Student: The target is a DUF4351 domain-containing protein from Cyanophyceae.

Target sequence: MRSDVTRESVIYQDILQETAFSLVMRLLRRRVGTVPPVLQVKIQALPLSALENLGEALLDFSRLGDLEAWLRENTI

Starting antibody Fv: VH: EVQLLESGPGLVKPSQTLSLTCTVSGGSISDGAYLWSWIRQHPGKGLEWIGYIFLGDRTNYNPSLKSRVAMSVDTSKNQFSLTLSSVTAADTAVYYCARGDVLDDGEIIWGQGTLVTVSS VL: DIQMTQSPSSLSASVGDRVTIACRASQSVSSYFNWYQQKPGKAPKLLIYAASNLASGVPSRFSGSGSGTDFTLTISSVRPEDFATYFCQQLMQTPFTFGQGTKVDIK

Predicted structure:
Amino acid sequence: MRSDVTRESVIYQDILQETAFSLVMRLLRRRVGTVPPVLQVKIQALPLSALENLGEALLDFSRLGDLEAWLRENTI
Amino acid sequence: EVQLLESGPGLVKPSQTLSLTCTVSGGSISDGAYLWSWIRQHPGKGLEWIGYIFLGDRTNYNPSLKSRVAMSVDTSKNQFSLTLSSVTAADTAVYYCARGDVLDDGEIIWGQGTLVTVSS
Amino acid sequence: DIQMTQSPSSLSASVGDRVTIACRASQSVSSYFNWYQQKPGKAPKLLIYAASNLASGVPSRFSGSGSGTDFTLTISSVRPEDFATYFCQQLMQTPFTFGQGTKVDIK
């Protein structure tokens, strides 16, 4: 069942965020190509929920400009 | 106001490890909104990006230096640090620390710089 | 690595002159590109980010233009305090390379 260590641990939430970040970056590479490091840092700083939203939104991206627009609207 | 100050020895012998510390005042090193960088400027030459650390342990290094460089954060002292191993005369430079805002590309705060000379 | 080539290496200008500095990247950097001003004994100061955006507190006589490989910094009417060395930098890929600088001397 659920473990208090795994569900409420700061370590568990950090692992989920890192895993989501890694997956999102792989998907972005396929959708828009190479992502400049300054954008990678912005994405890596996103909380898990924002990474999940980006994971859904990137299905509609076709170029780097689409990522740039999404980040402007969802990090300010 | 946030200020950055580099500190460390000004003279290092060849083959030794150069260690520099950037002390942050007026702000917190633990703030996840910032990217903490080292840049150096060689005598009579241009600027060279060394790398950055953010989120406490996420690093990106200049590939030409990656085998010799390490960066770290000490939250208890509000500092971030650079080590560069196996130095030669080519590592003589003014070393700057800098803070970038992850979300505002137009915000960069630089330290004053510190000269490090590698000489016997 | 992406090489950044500035021209000219140095120039002299009179107060009120229009000054133009060029920077060329060896491959496209899109608009991931900054301009810096550095005065002797001081750290560089950001002037222009993302190719064309003025950094906070930078006078409007400074402007940046370009995208891809060819970039220009313009000072519309140079002032005595603009005596400095100017550097370009690309941020498209690591290492984030700089140009070698352009020294602007005021006549």
């Amino acid at each position: 069942m659920r473990s208090d260590v795994t569900r409420e641990s700061v370590i568990y939430q950090d692992i989920l965020q890192e895993t989501a970040f890694s997956l999102v970056m792989r998907l972005l590479r396929r959708r828009v190509g190479t992502v400049p490091p300054v954008l990678q840092v912005k994405i890596q700083a996103l909380p898990l929920s924002a990474l999940e939203n980006l994971g859904e939104a990137l299905l509609d991206f076709s170029r780097l400009g689409d990522l740039e627009a999404w980040l402007r609207e969802n990090t300010i | 106001e946030v200020q950055l100050l580099e500190s460390g020895p000004g003279l290092v012998k060849p083959s030794q490890t150069l260690s520099l510390t950037c002390t942050v005042s007026g702000g917190s090193i633990s703030d996840g909104a910032y990217l903490w960088s080292w840049i150096r400027q060689h005598p009579g030459k241009g600027l060279e990006w060394i790398g950055y650390i953010f989120l406490g342990d996420r690093t990106n290094y200049n590939p030409s230096l990656k085998s010799r460089v390490a960066m770290s954060v000490d939250t208890s002292k509000n500092q971030f640090s650079l080590t560069l191993s196996s130095v030669t005369a080519a590592d003589t430079a003014v070393y700057y620390c800098a803070r970038g805002d992850v979300l505002d590309d137009g915000e960069i705060i630089w330290g004053q710089g510190t000269l490090v000379t590698v000489s016997s | 690595d992406i090489q950044m080539t500035q021209s000219p290496s140095s120039l002299s200008a009179s107060v009120g002159d229009r000054v133009t500095i060029a920077c060329r990247a060896s491959q496209s950097v899109s608009s991931y590109f900054n301009w810096y001003q550095q005065k002797p004994g001081k750290a560089p100061k950001l002037l222009i980010y993302a190719a064309s955006n003025l950094a906070s507190g930078v006078p409007s006589r400074f402007s940046g233009s370009g995208s891809g490989t060819d970039f220009t910094l313009t000072i519309s009417s140079v002032r005595p305090e603009d005596f400095a060395t100017y550097f370009c930098q690309q941020l498209m890929q690591t290492p984030f390379t700089f140009g070698q600088g352009t020294k602007v001397d005021i006549k």

All structures and binding effects here are computer predictions, not measurements.

Numbering each chain sequentially, rate VH F54I with VL Y32Q/L91V as positive, negative or null for affinity.

Tutor: Strongly negative, by prediction. Originally, VH F54 packs against target V41 and Q44, and VL L91 against V38. VL Y32 covers target P36, V38 and L39 and hydrogen-bonds to E68. Smaller side chains may leave this hydrophobic patch underfilled, but the variant has no reliable pose to show it.

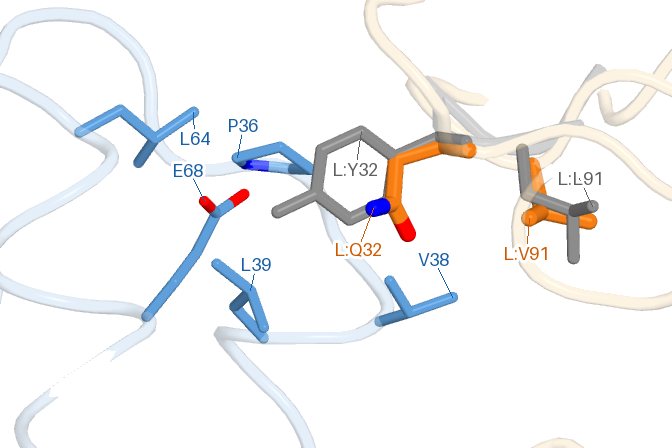
VL Y32Q/L91V overlaid on the earlier pose near target P36, V38, L39 and E68, with old side chains gray, new ones orange and target residues blue. Dashes in these pictures mark polar contacts in a single prediction; the discussion ignores those that don't recur across predictions.

Student: Suppose the starting design takes VH R58L with VL T94S/F96Y. What happens to binding?

Tutor: It is predicted to weaken sharply. Leucine cannot keep the salt bridge from VH R58 to target E18, and both VL mutations alter residues resting on target P37. With no dependable pose, the blame stays unassigned.

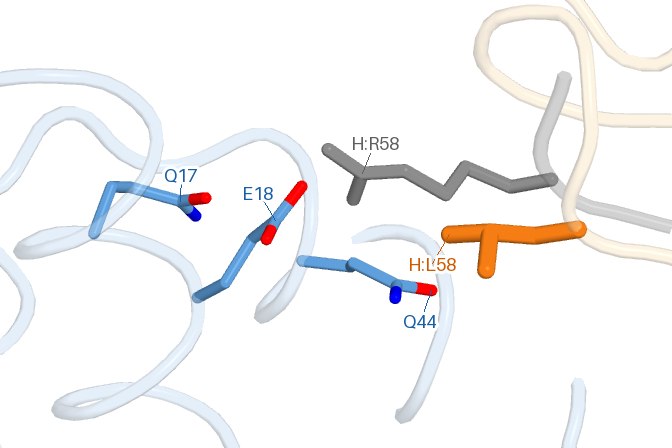
VH R58L beside target E18 and Q44.

Student: Would VH Y52K/L55F with VL L91F make a stronger or weaker candidate?

Tutor: Much weaker, the prediction suggests, again without a trustworthy pose. VH Y52 lies against target V41, where a charge may be unwelcome. Phenylalanines might crowd target V38, which VL L91 contacts, or Q44 and A45, which VH L55 grazes.

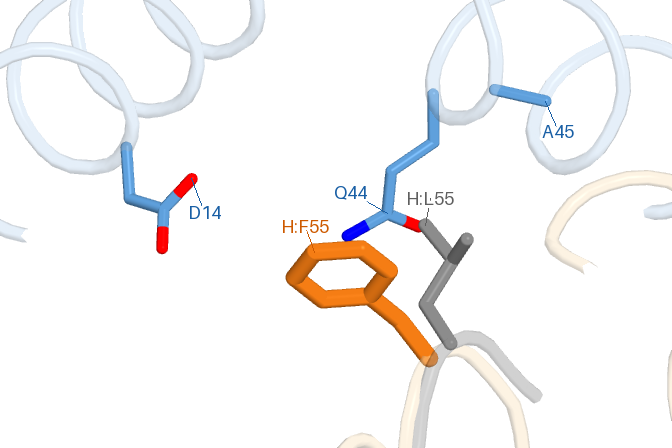
VH L55F overlaid on the earlier pose near target Q44 and A45.

Student: Is VH D105E with VL L91W/F96S a gain or a loss?

Tutor: A large predicted loss, with placement uncertain. VH D105 pairs with target K42, and glutamate keeps the charge but lengthens the reach. The VL mutations add bulk beside target V38 and remove a ring from P37, perhaps spoiling the fit. The starting design remains the current lead.

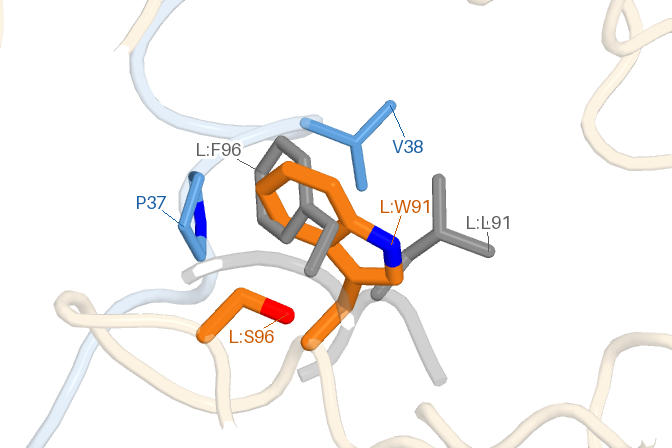
VL L91W/F96S near target P37 and V38.

Student: How does VH V102L with VL Q93E rate?

Tutor: Positive, by prediction, so this becomes the current lead. VH L102 keeps valine's packing on target V41 and K42 and adds a backbone hydrogen bond to K42. VL 93 only brushes target P37 either way. Leucine therefore looks the likelier contributor, though neither mutation is tested alone.

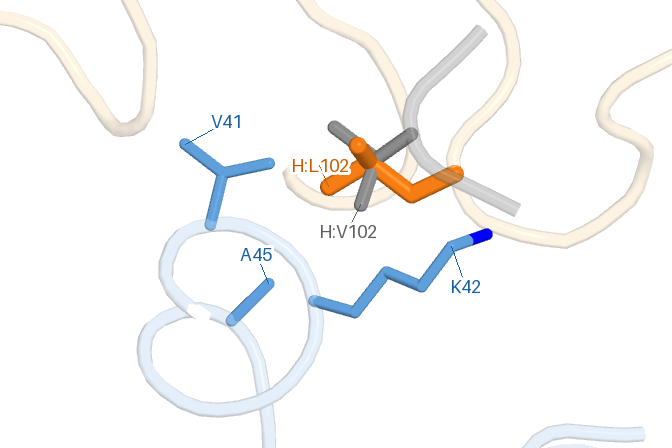
VH V102L beside target V41, K42 and A45.

Student: Suppose we add VH F54L/L102R.

Tutor: Modelled binding falls steeply. The pose shifts, and VH R102 merely skims target V38 and K42, losing leucine's packing and hydrogen bond. VH L54 keeps target V41 but drops Q44, while VH D104 replaces D105 as K42's partner. Arginine plausibly sits poorly between a valine and another positive charge.

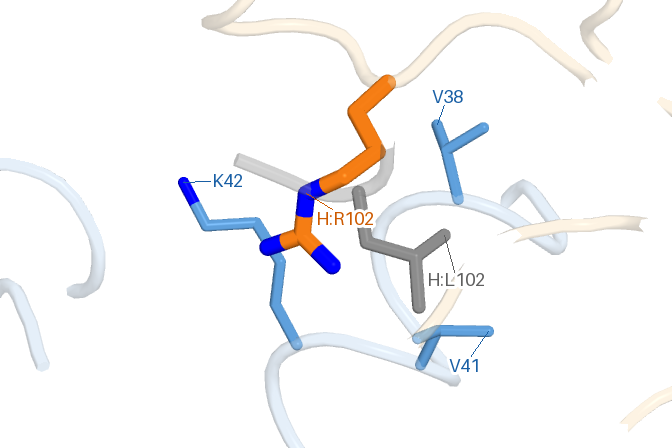
VH L102R near target V38, V41 and K42, with the old binder overlaid on the new pose.

Student: Is VH L102F with VL L91I/F96W stronger or weaker?

Tutor: Stronger, the prediction says, and it becomes the current lead. The pose shifts so that all three residues meet target V38: VH 102 leaves V41 and K42, VL 96 leaves P37, and VL 91 keeps its partner. VH A33 now packs against target V41 and K42, with a backbone hydrogen bond to K42. Enclosing V38 in nonpolar side chains may explain the gain, but the credit is shared.

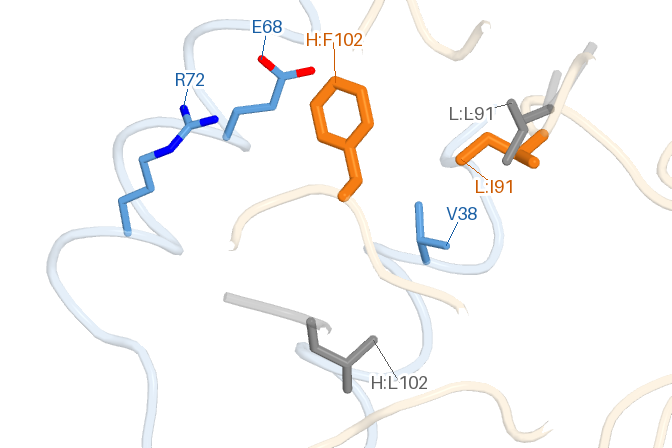
VH L102F and VL L91I near target V38, E68 and R72, with the old binder overlaid on the new pose.

Student: Gain or loss for VH R58I with VL T94I?

Tutor: A heavy computed loss. VH I58 reaches target Q44 but gives up the E18 salt bridge, and VH A33 loses its hold on V41 and K42. VL 94 goes from grazing target P37 to packing against it, apparently too little compensation.

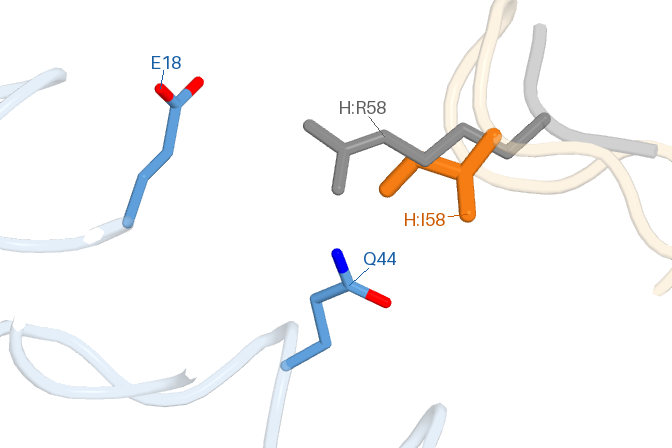
VH R58I near target E18 and Q44.

Student: Rate VH N60A/F102L.

Tutor: Strongly negative, as modelled. VH 60 makes no lasting target contact with either residue. Leucine at VH 102 trades target V38 for V41 and the K42 backbone bond, while VH A33 loses both those partners. Leucine features in an earlier gain, so its value probably depends on its neighbours.

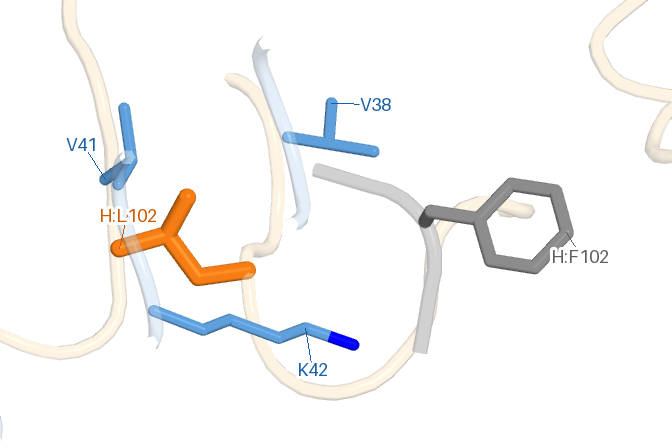
VH F102L near target V38, V41 and K42, with the old binder overlaid on the new pose.

Student: What would VH A33Y/F102L/L103F do to binding?

Tutor: Weaken it, by prediction. VH Y33 moves from target V41 and K42 to A45 and I76, and VH L102 again leaves V38. VH L103 nestles among target L39, K42, L71 and R72, whereas phenylalanine reaches K42 and T75. The new rings may be too bulky for the original sites.

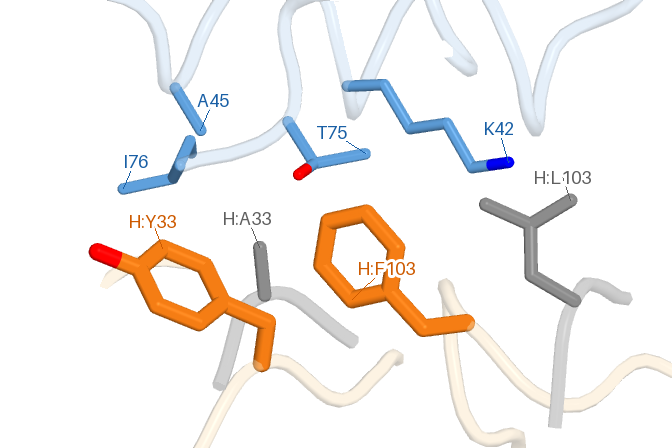
VH A33Y/L103F near target K42, A45, T75 and I76, with the old binder overlaid on the new pose.

Student: Does VH L55H/F102L make a stronger or weaker candidate?

Tutor: Far weaker, in the prediction. VH L55 spans target V41, Q44 and A45, but the more polar histidine retains only A45. VH L102 swaps target V38 for V41 and K42, and VH A33 loses them. That recurring pattern suggests phenylalanine helps maintain the current lead's pose.

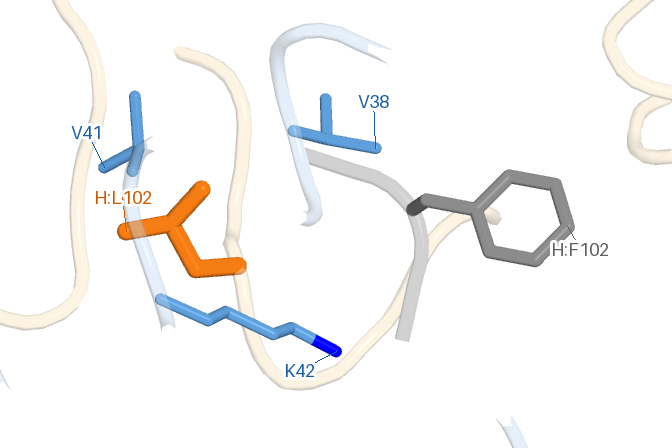
VH F102L beside target V38, V41 and K42, with the old binder overlaid on the new pose.

Student: Is VH A33E/F54L a gain or a loss?

Tutor: A predicted loss. VH 54 still meets target V41, but VH E33 contacts A45 instead of V41 and K42, and the salt bridge from VH D101 to K42 disappears. Despite its complementary charge, glutamate forms no bridge to that lysine, perhaps because space is tight.

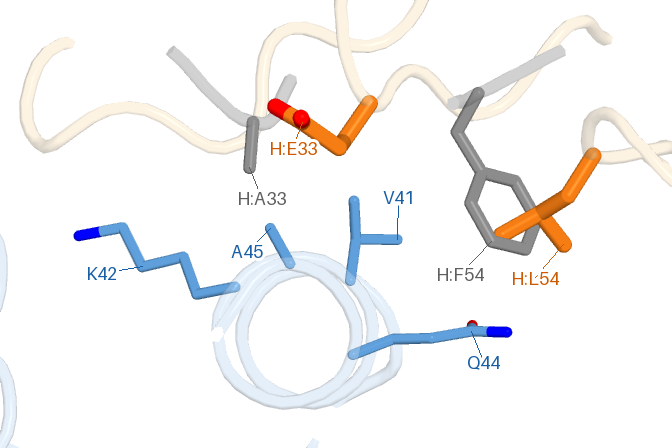
VH A33E/F54L near target V41, K42, Q44 and A45.

Student: How would you rate VH Y52F/G100D?

Tutor: About null for predicted affinity, so the current lead stays. Either ring at VH 52 rests on target P37, suggesting the hydroxyl is dispensable. VH G100 scarcely touches target V38, and aspartate finds no stable partner.

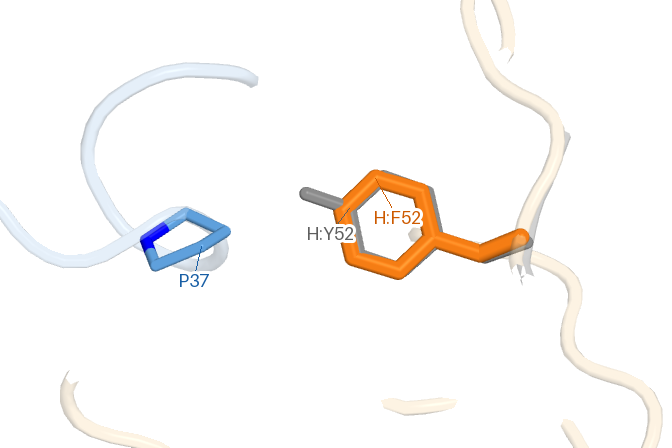
VH Y52F beside target P37.

Student: Suppose VH Y52Q/L103N and VL Y32F go in.

Tutor: Binding is expected to weaken greatly. VH Q52 only grazes target P37, and VH N103 abandons leucine's site around L39 and L71. VL F32 preserves the ring's packing but cannot hydrogen-bond to target E68. Any of these losses could matter.

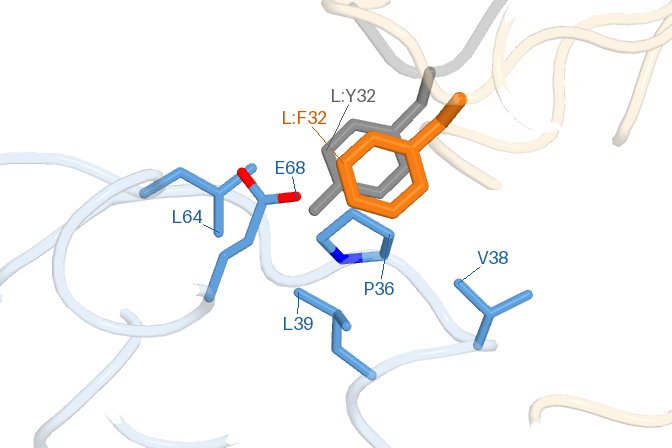
VL Y32F among target P36, V38, L39, L64 and E68.

Student: Stronger or weaker with VH A33I/L35V?

Tutor: Much weaker, by prediction. Like tyrosine and glutamate, isoleucine at VH 33 ends up on target A45, away from V41 and K42. Shortening VH L35 keeps target V41 but loses P37 and V38. Hydrophobicity alone seems insufficient without the matching size.

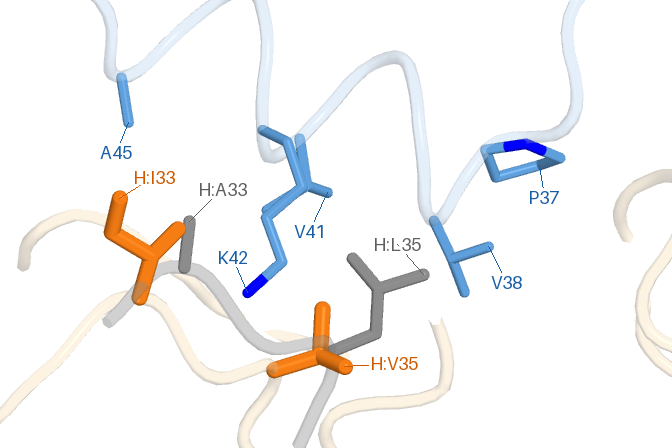
VH A33I/L35V near target P37, V38, V41, K42 and A45.

Student: Which design is best overall, and what does this target want?

Tutor: The best carries VH V102F with VL L91I/Q93E/F96W. It is predicted to bind far better than the start, with a confidently modelled interface.

Final sequence: VH: EVQLLESGPGLVKPSQTLSLTCTVSGGSISDGAYLWSWIRQHPGKGLEWIGYIFLGDRTNYNPSLKSRVAMSVDTSKNQFSLTLSSVTAADTAVYYCARGDFLDDGEIIWGQGTLVTVSS VL: DIQMTQSPSSLSASVGDRVTIACRASQSVSSYFNWYQQKPGKAPKLLIYAASNLASGVPSRFSGSGSGTDFTLTISSVRPEDFATYFCQQIMETPWTFGQGTKVDIK

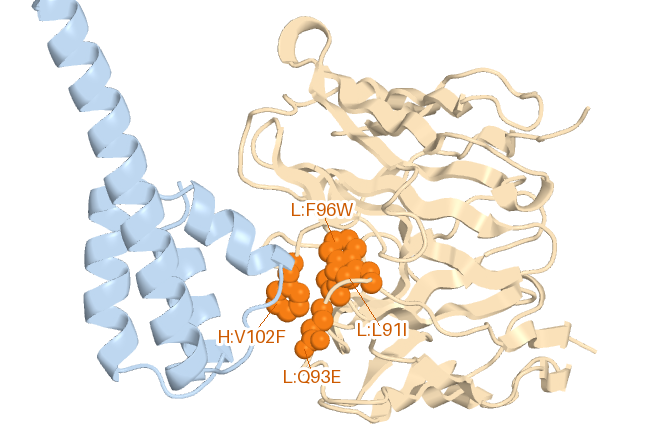
The whole final complex, with the target pale blue, the binder pale orange and side chains that differ from the start as orange spheres.

Tutor: The predictions favor close nonpolar packing around target P36, P37, V38 and V41. VH F102, VL I91 and VL W96 surround V38. VH L35, F54 and L55 cover V41, an aromatic VH 52 rests on P37, VL M92 meets P36, and VH L103 lies against L39 and L71. A small VH A33 allows a close approach to K42.

Around that core, they favor matched polar partners: VH R58 for target E18, VH D101 for K42, and VL Y32's hydroxyl for E68. Though every round combines mutations, the pattern argues against enlarging VH 33, shortening VH 35, removing the arginine at VH 58, or putting polar or charged side chains at VH 102 and 103.